A loop proline flanked by two glycines marks the binding site on this target, a nucleotide modification associated domain-containing protein from Pseudomonadota. The starting binder, a 63-residue minibinder, was modelled against that loop and nearby helices. All structures and outcomes here came from prediction, and none was measured.

Target sequence: MKIFSYVVARDFGFAPNPFHGFCTLATCKPLIRNAAELGDIIVGTAAAPRSNEIVFFMEVNEILTFDDYWNDVRFAVKKVNYVGSTKKAYGDNIYHTDENGSWIQEDSHHTNYDGSTSEENIATDTSSNRVLISNNFSYWGSKSPAIPPTLMELIKKGPGHKCNFPDEFKSEAKAWLMCQERGCFGAPSDWKN

Starting binder: SIAIKFLKYLMKKEVDWTYKEYLKAFSDFAKKNGYNFSPDELKKKVNKFLFQFEDMDYSDYEQ

Modelled complex:
């Protein structure tokens, strides 16, 4: 089992998307989405000035392709709907392929401002055709608690992610994470007035 | 693009790098692929890569 930790620089409830009973990572972080396996843990820590706080964790218990995610009725609610709630406006179920295998990007947080296709975001997001899904997660968002002092190595210094933790540290970190109450406890911290 | 090639290269590795290590690795990778970026061009390319692929604002690391 690996633990992947990174700083959630922008917390819109898009990546991770913690809504509707599942925490999903379907966009951003192509290196994590490429490497994570079932049973691995993803930890997101808060950006400065809250850098000692945890935004979320998820235990990966499903991995789908974008097409399987798109076509799965459980995740239809994660498709973008701009006339619904803010949760639905930040839906992460935005990629699928046409009959020729070409990517379709739905109008979303990752399209251009006018809703047209963002070639750069398609290239980054679809570089890994893997959606990470968890029903065993805690998302705190703007109500992020402090990370215990003994677990401060979870905090990645600099860009990218950290996953080369000693086995003893992973056991301690997992024990603490698995003791946390599951659910979605706060709004995304970058939801502005 | 050189950024996508670099991302694919990174998928074959397991890295825990600082910003300066990303700069060095990207510079070396770009030279092997026939690019000679100026220091300012290199910084712009790496910062765009980190923003686009790692969701990081480069301003936190340049200081």
């Amino acid at each position: 089992m690996k633990i992947f930790s990174y700083v959630v620089a922008r917390d819109f409830g898009f990546a991770p998307n913690p809504f509707h009973g599942f925490c999903t990572l379907a966009t951003c972080k192509p290196l994590i989405r490429n490497a994570a396996e079932l049973g691995d843990i993803i930890v997101g820590t808060a950006a400065a000035p809250r850098s000692n706080e945890i935004v979320f964790f998820m235990e990966v218990n499903e991995i789908l392709t974008f097409d399987d995610y798109w076509n799965d009725v459980r995740f239809a609610v994660k498709k973008v709907n701009y006339v619904g709630s803010t949760k639905k406006a930040y839906g992460d179920n935005i990629y699928h392929t046409d009959e020729n295998g070409s990517w379709i990007q739905e109008d979303s947080h990752h399209t251009n401002y006018d809703g047209s296709t963002s070639e750069e975001n398609i290239a980054t997001d679809t570089s890994s055709n893997r959606v990470l899904i968890s029903n065993n997660f805690s998302y705190w968002g703007s109500k992020s608690p402090a990370i215990p002092p003994t677990l401060m190595e979870l905090i990645k210094k600099g860009p990218g992610h950290k996953c080369n933790f000693p086995d003893e540290f992973k056991s301690e970190a997992k024990a603490w994470l698995m003791c946390q109450e599951r659910g979605c406890f706060g709004a995304p911290s970058d939801w502005k007035n | 693009s050189i950024a996508i090639k670099f991302l694919k290269y990174l998928m074959k590795k397991e890295v825990d790098w600082t910003y300066k290590e990303y700069l060095k690795a990207f510079s070396d990778f770009a030279k092997k692929n026939g690019y000679n970026f100026s220091p300012d061009e290199l910084k712009k390319k790496v910062n765009k890569f980190l923003f686009q692929f790692e969701d990081m604002d480069y301003s936190d690391y340049e200081q």

Each variant was made from, and compared with, the best design so far, called the parent sequence.

## Variant 1: M11V

M11V ranked worse. In the parent, this helix 1 methionine lay against target P30, L31, N34, S127 and S128. The variant could not be placed reliably, perhaps because a short, branched valine cannot span that patch.

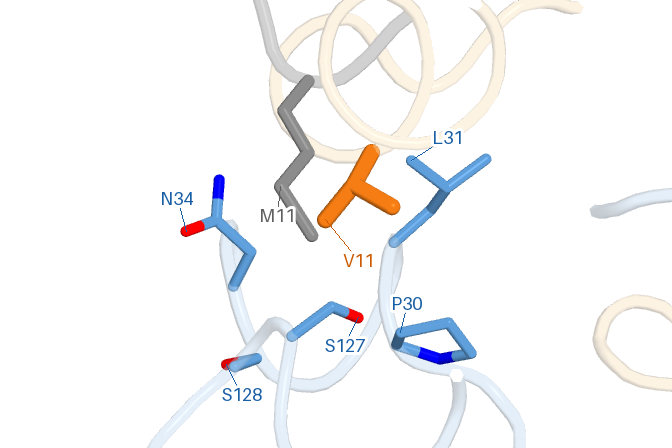
M11V laid onto the parent's pose near target P30, L31, N34, S127 and S128, with the old side chain gray, the new one orange and target residues blue. Each close-up shows one of several predicted models, with close polar atoms joined by dashes; the description keeps to bonds found in a majority of the models.

## Variant 2: L10E

With L10E, predicted affinity fell sharply. The helix 1 leucine had rested on target L31, and no dependable binding mode emerged for the glutamate. Putting a charge against a hydrophobic side chain was the likely cost.

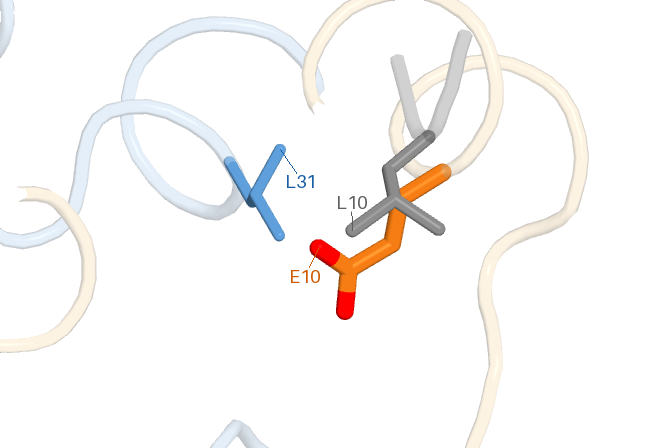
L10E beside target L31.

## Variant 3: L7E/F51H/E54A

L7E/F51H/E54A was predicted to destabilize the complex. Binder L7 had covered target P30 and L31, F51 in helix 3 had leaned on target R10, and the loop residue E54 had formed a salt bridge with target K29. The variant's placement was uncertain, and no single swap could be blamed.

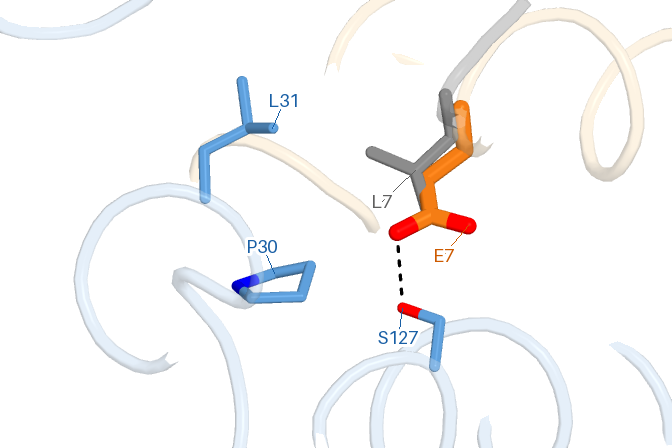
L7E with target P30, L31 and S127.

## Variant 4: F51E

The predicted effect of F51E was strongly positive. The phenylalanine's contact with target R10 disappeared, and the glutamate found no lasting partner. Elsewhere, binder V15 gained a backbone hydrogen bond to target H161, and binder D16 traded its salt bridge with target K156 for hydrogen bonds to the backbone of target C163 and N164.

Better seating of that loop may explain the gain, though the contacts did not show how the swap caused it. This variant became the parent.

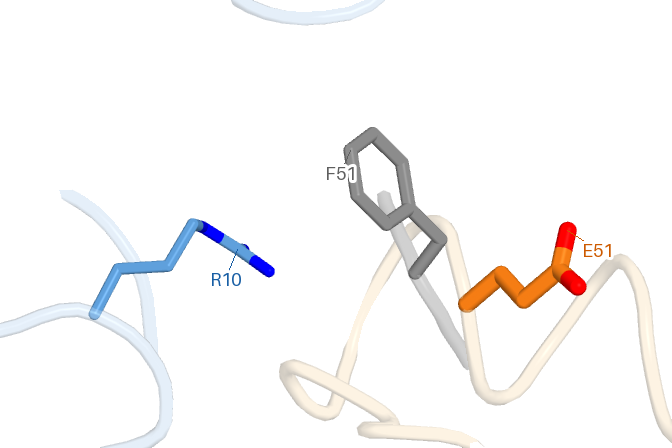
F51E beside target R10.

## Variant 5: D16Q

D16Q ranked far worse. The loop aspartate had nestled against target K162 and N164 while bonding to the backbone of target C163 and N164. Glutamine is longer and uncharged, so it probably could not reproduce that fit, and the prediction settled on no clear arrangement.

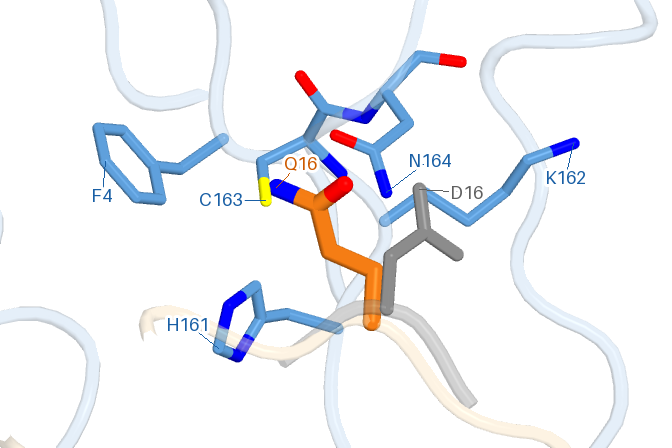
D16Q laid onto the parent's pose, with target F4 and H161 through N164.

## Variant 6: V15A/D16E/Y22A

Predicted affinity dropped steeply for V15A/D16E/Y22A, and its binding mode was unresolved. Binder V15 had bonded through its backbone to target H161, while Y22 in helix 2 only grazed target P159 and G160. Glutamate kept the charge of D16 but may have been too long, although the accompanying swaps left this unproven.

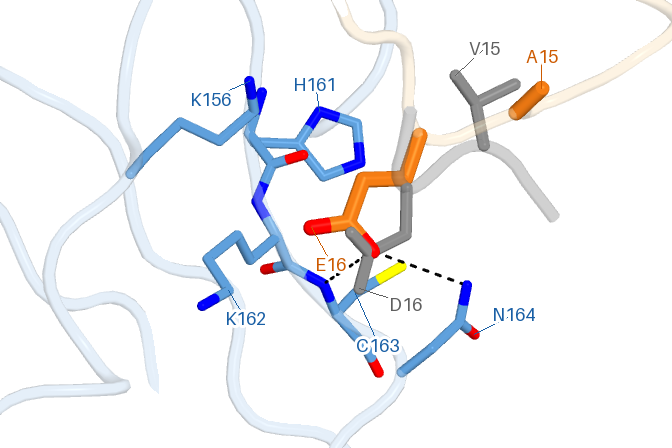
D16E and V15A with target K156 and H161 through N164.

## Variant 7: K20E/D60W/E62D

K20E/D60W/E62D ranked better. Binder D60, in the C-terminal tail, had only brushed the target. Tryptophan there lay against target A9, R10 and A47, with a backbone hydrogen bond to target A48. Binder D62 gained a hydrogen bond to target S51, while position 20 in helix 2 had no consistent contact before or after.

A broad ring suits such alanine-rich surface, but the credit could not be divided. All three swaps were carried forward.

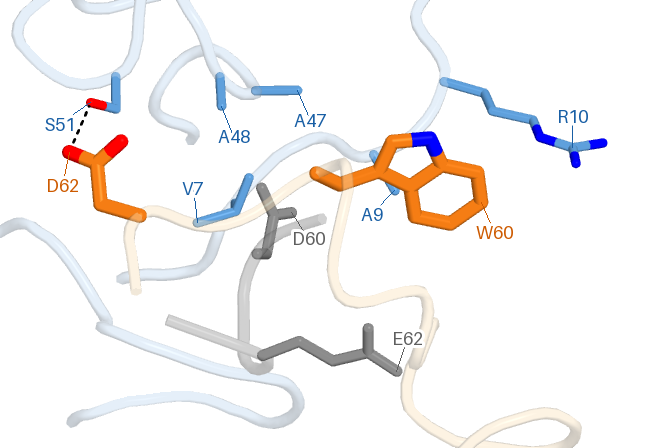
D60W and E62D with target V7, A9, R10, A47, A48 and S51.

## Variant 8: E54S

E54S was predicted to destabilize the complex severely. The glutamate had paired with target K29, lain along target P159 and G160, and bonded to G160 backbone to backbone. Serine only skimmed target A9 and K29, and the binder shifted. It apparently lacked the charge and reach to hold both target loops.

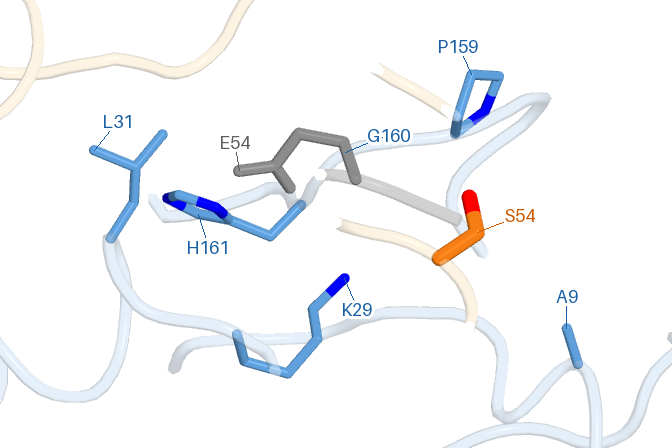
E54S with target A9, K29, L31, P159, G160 and H161.

## Variant 9: W17Y

Predicted affinity rose with W17Y, which entered the parent sequence. Both residues made the same backbone hydrogen bond from the binder's loop to target K156. Binder E14 gained contact with target N164, and binder W60 lost contact with target A47. These small changes did not clearly explain the improvement.

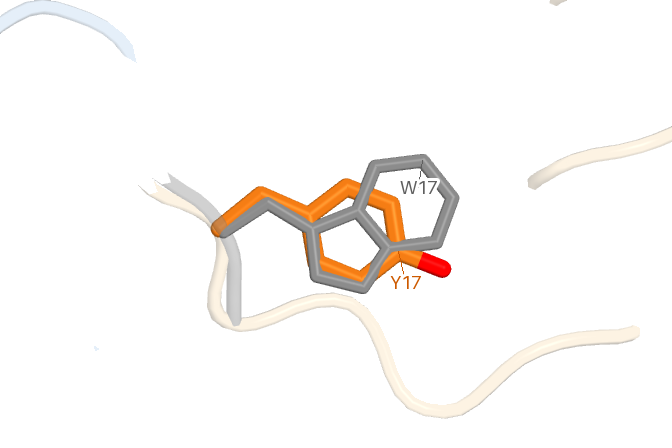
W17Y, with no target residue close enough to be drawn.

## Variant 10: F53N

F53N ranked worse. The helix 3 phenylalanine had rested on target T124. Asparagine instead touched target P30 and made a backbone hydrogen bond with target K29, as the binder moved and its Q52 lost a bond to T124. The ring may have helped keep this helix in position.

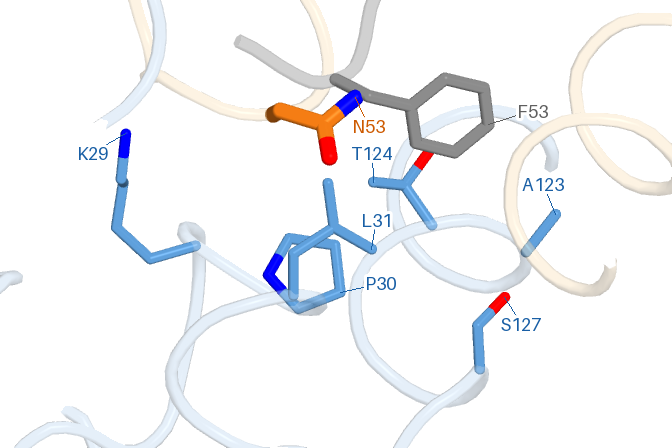
F53N with target K29, P30, L31, A123, T124 and S127.

## Variant 11: E14R

For E14R the predicted effect was strongly negative. The loop glutamate had formed a salt bridge with target K2 and touched target N164, whereas arginine held on to nothing. Reversing the charge near a lysine probably replaced attraction with repulsion.

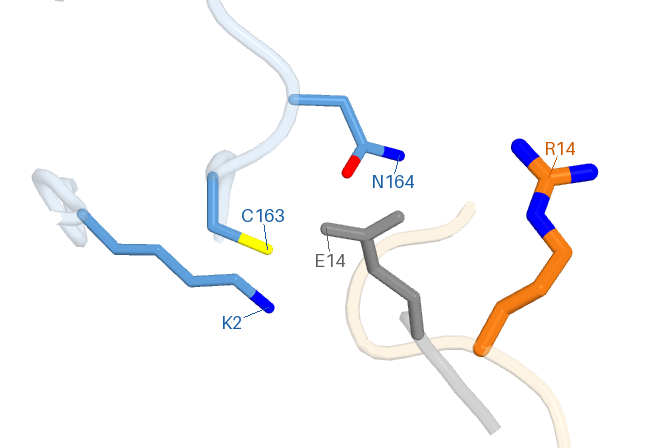
E14R with target K2, C163 and N164.

## Variant 12: D16M/E54D/Y61F

D16M/E54D/Y61F ranked far below the parent and gave no trustworthy pose. Methionine could not replace the hydrogen bonds of binder D16. The other swaps shortened the acid facing target K29 and removed the hydroxyl from a tail tyrosine lying on target V7, G158 and P159. Their separate costs could not be read here.

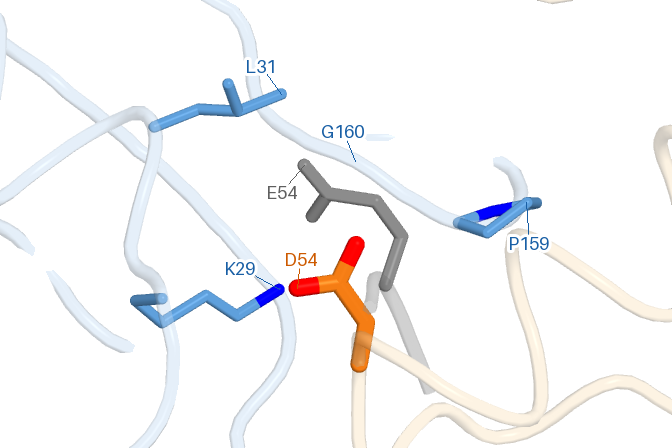
E54D with target K29, L31, P159 and G160.

## Variant 13: D62N

D62N lowered predicted affinity. In the parent, the aspartate made a hydrogen bond to target S51 and a salt bridge with target K157. Asparagine, similar in size but neutral, kept neither, suggesting that charge held this end of the tail in place.

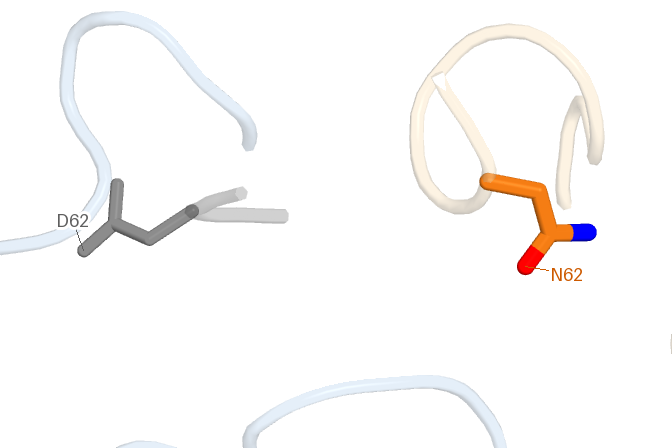
D62N with the parent laid onto the new pose, and no target residue close enough to be drawn.

## Variant 14: D16W

D16W was predicted to destabilize the complex greatly, leaving the binder's position uncertain. A bulky indole presumably could neither fit beside target K162 and N164 nor accept the backbone hydrogen bonds that aspartate had.

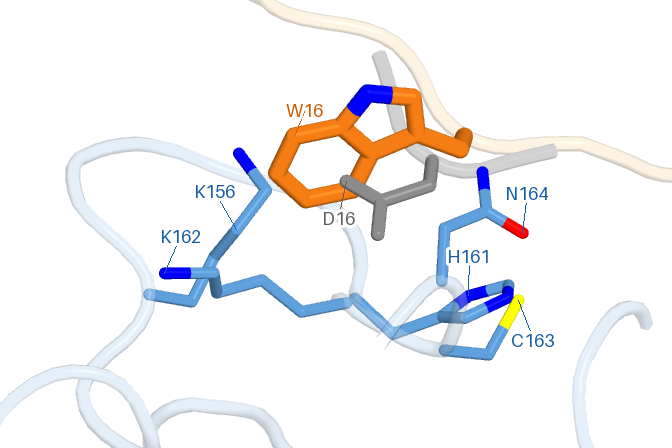
D16W with target K156 and H161 through N164.

## Variant 15: L7E

L7E on its own ranked far worse, with no reliable docking. The helix 1 leucine had covered target P30 and L31, nonpolar side chains that offer a carboxylate nothing in return for shedding water. This swap may also have contributed to the loss in variant 3.

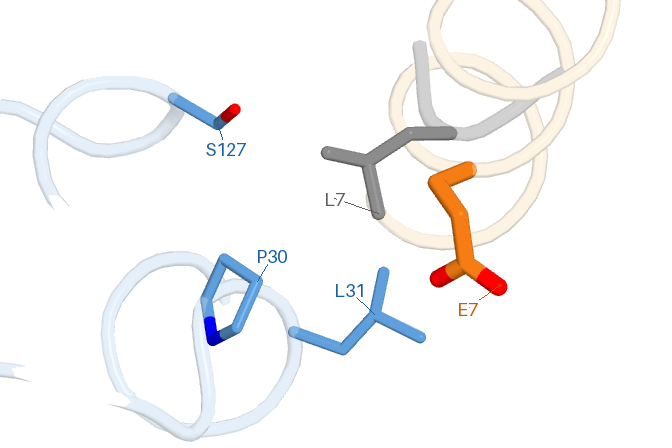
L7E laid onto the parent's pose, with target P30, L31 and S127.

## Variant 16: D16N/Y17F/M56R

Predicted affinity fell a long way with D16N/Y17F/M56R, and no convincing complex emerged. The swaps neutralized binder D16, removed the hydroxyl from binder Y17, and put a charge where the loop residue M56 had lain on target P159. The result fitted a need for aspartate at 16 without isolating it.

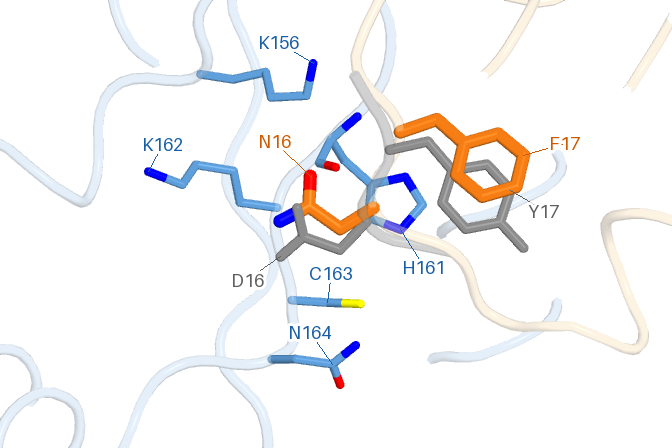
D16N and Y17F with target K156 and H161 through N164.

## Variant 17: Y61F

Y61F ranked about level with the parent, which was kept. Tyrosine had lain on target V7, G158 and P159, while phenylalanine made no persistent contact. That packing therefore seemed dispensable, and this swap alone was unlikely to explain variant 12.

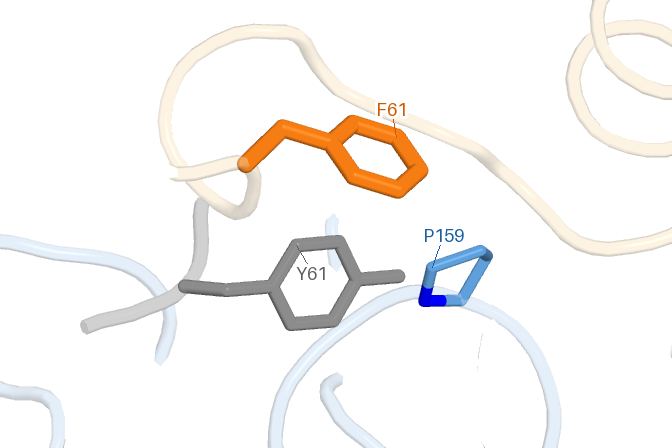
Y61F near target P159, with the parent laid onto the new pose.

## Variant 18: E54D

The predicted effect of E54D was negative. Aspartate kept the salt bridge with target K29 and bonded to the backbone of target G160, but glutamate's packing on P159 and G160 was gone. Binder M56 also lost target P159. The penalty was milder than with serine, suggesting that both charge and length mattered.

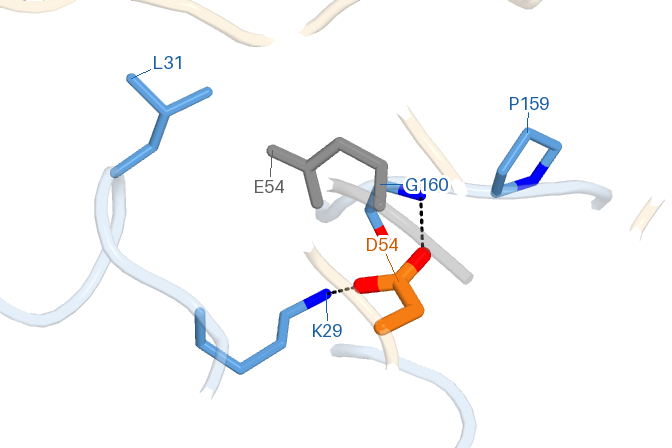
E54D with target K29, L31, P159 and G160.

## What the target wants

The best design was variant 9, carrying W17Y/K20E/F51E/D60W/E62D. It ranked far better than the start, and its interface was predicted with confidence.

Final binder: SIAIKFLKYLMKKEVDYTYEEYLKAFSDFAKKNGYNFSPDELKKKVNKFLEQFEDMDYSWYDQ

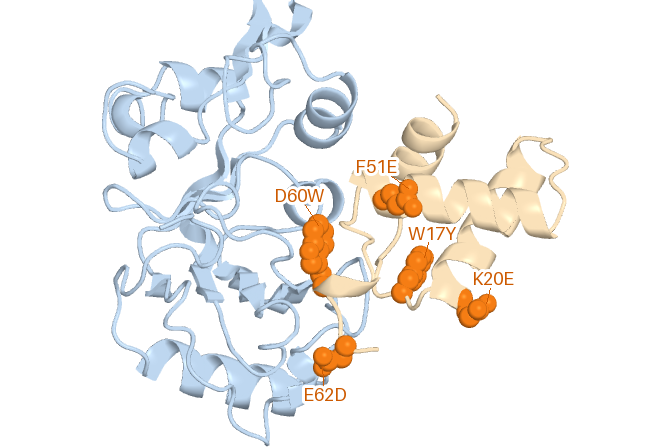
The final complex, with the target pale blue, the binder pale orange and side chains that differ from the start as orange spheres.

The predictions favor hydrophobic side chains on helix 1: binder L7 and L10 over the target's P30/L31 patch, and the long M11 reaching target N34, S127 and S128. On helix 3, they favor binder F53 against target T124.

They also favor well-placed acids: binder E14 for target K2, D16 for the backbone of target C163 and N164, E54 for target K29 and the P159 loop, and D62 for target S51 and K157. Every variant that replaced D16 ranked far worse.

Binder W60 fits against target A9 and R10, though it was never tested alone. Glutamate at 51 and tyrosine at 17 are favored for reasons that seem indirect, and position 61 tolerates phenylalanine. The predictions argue against charging the hydrophobic face of helix 1, shrinking M11 or F53, and shortening, neutralizing or reversing the interface acids.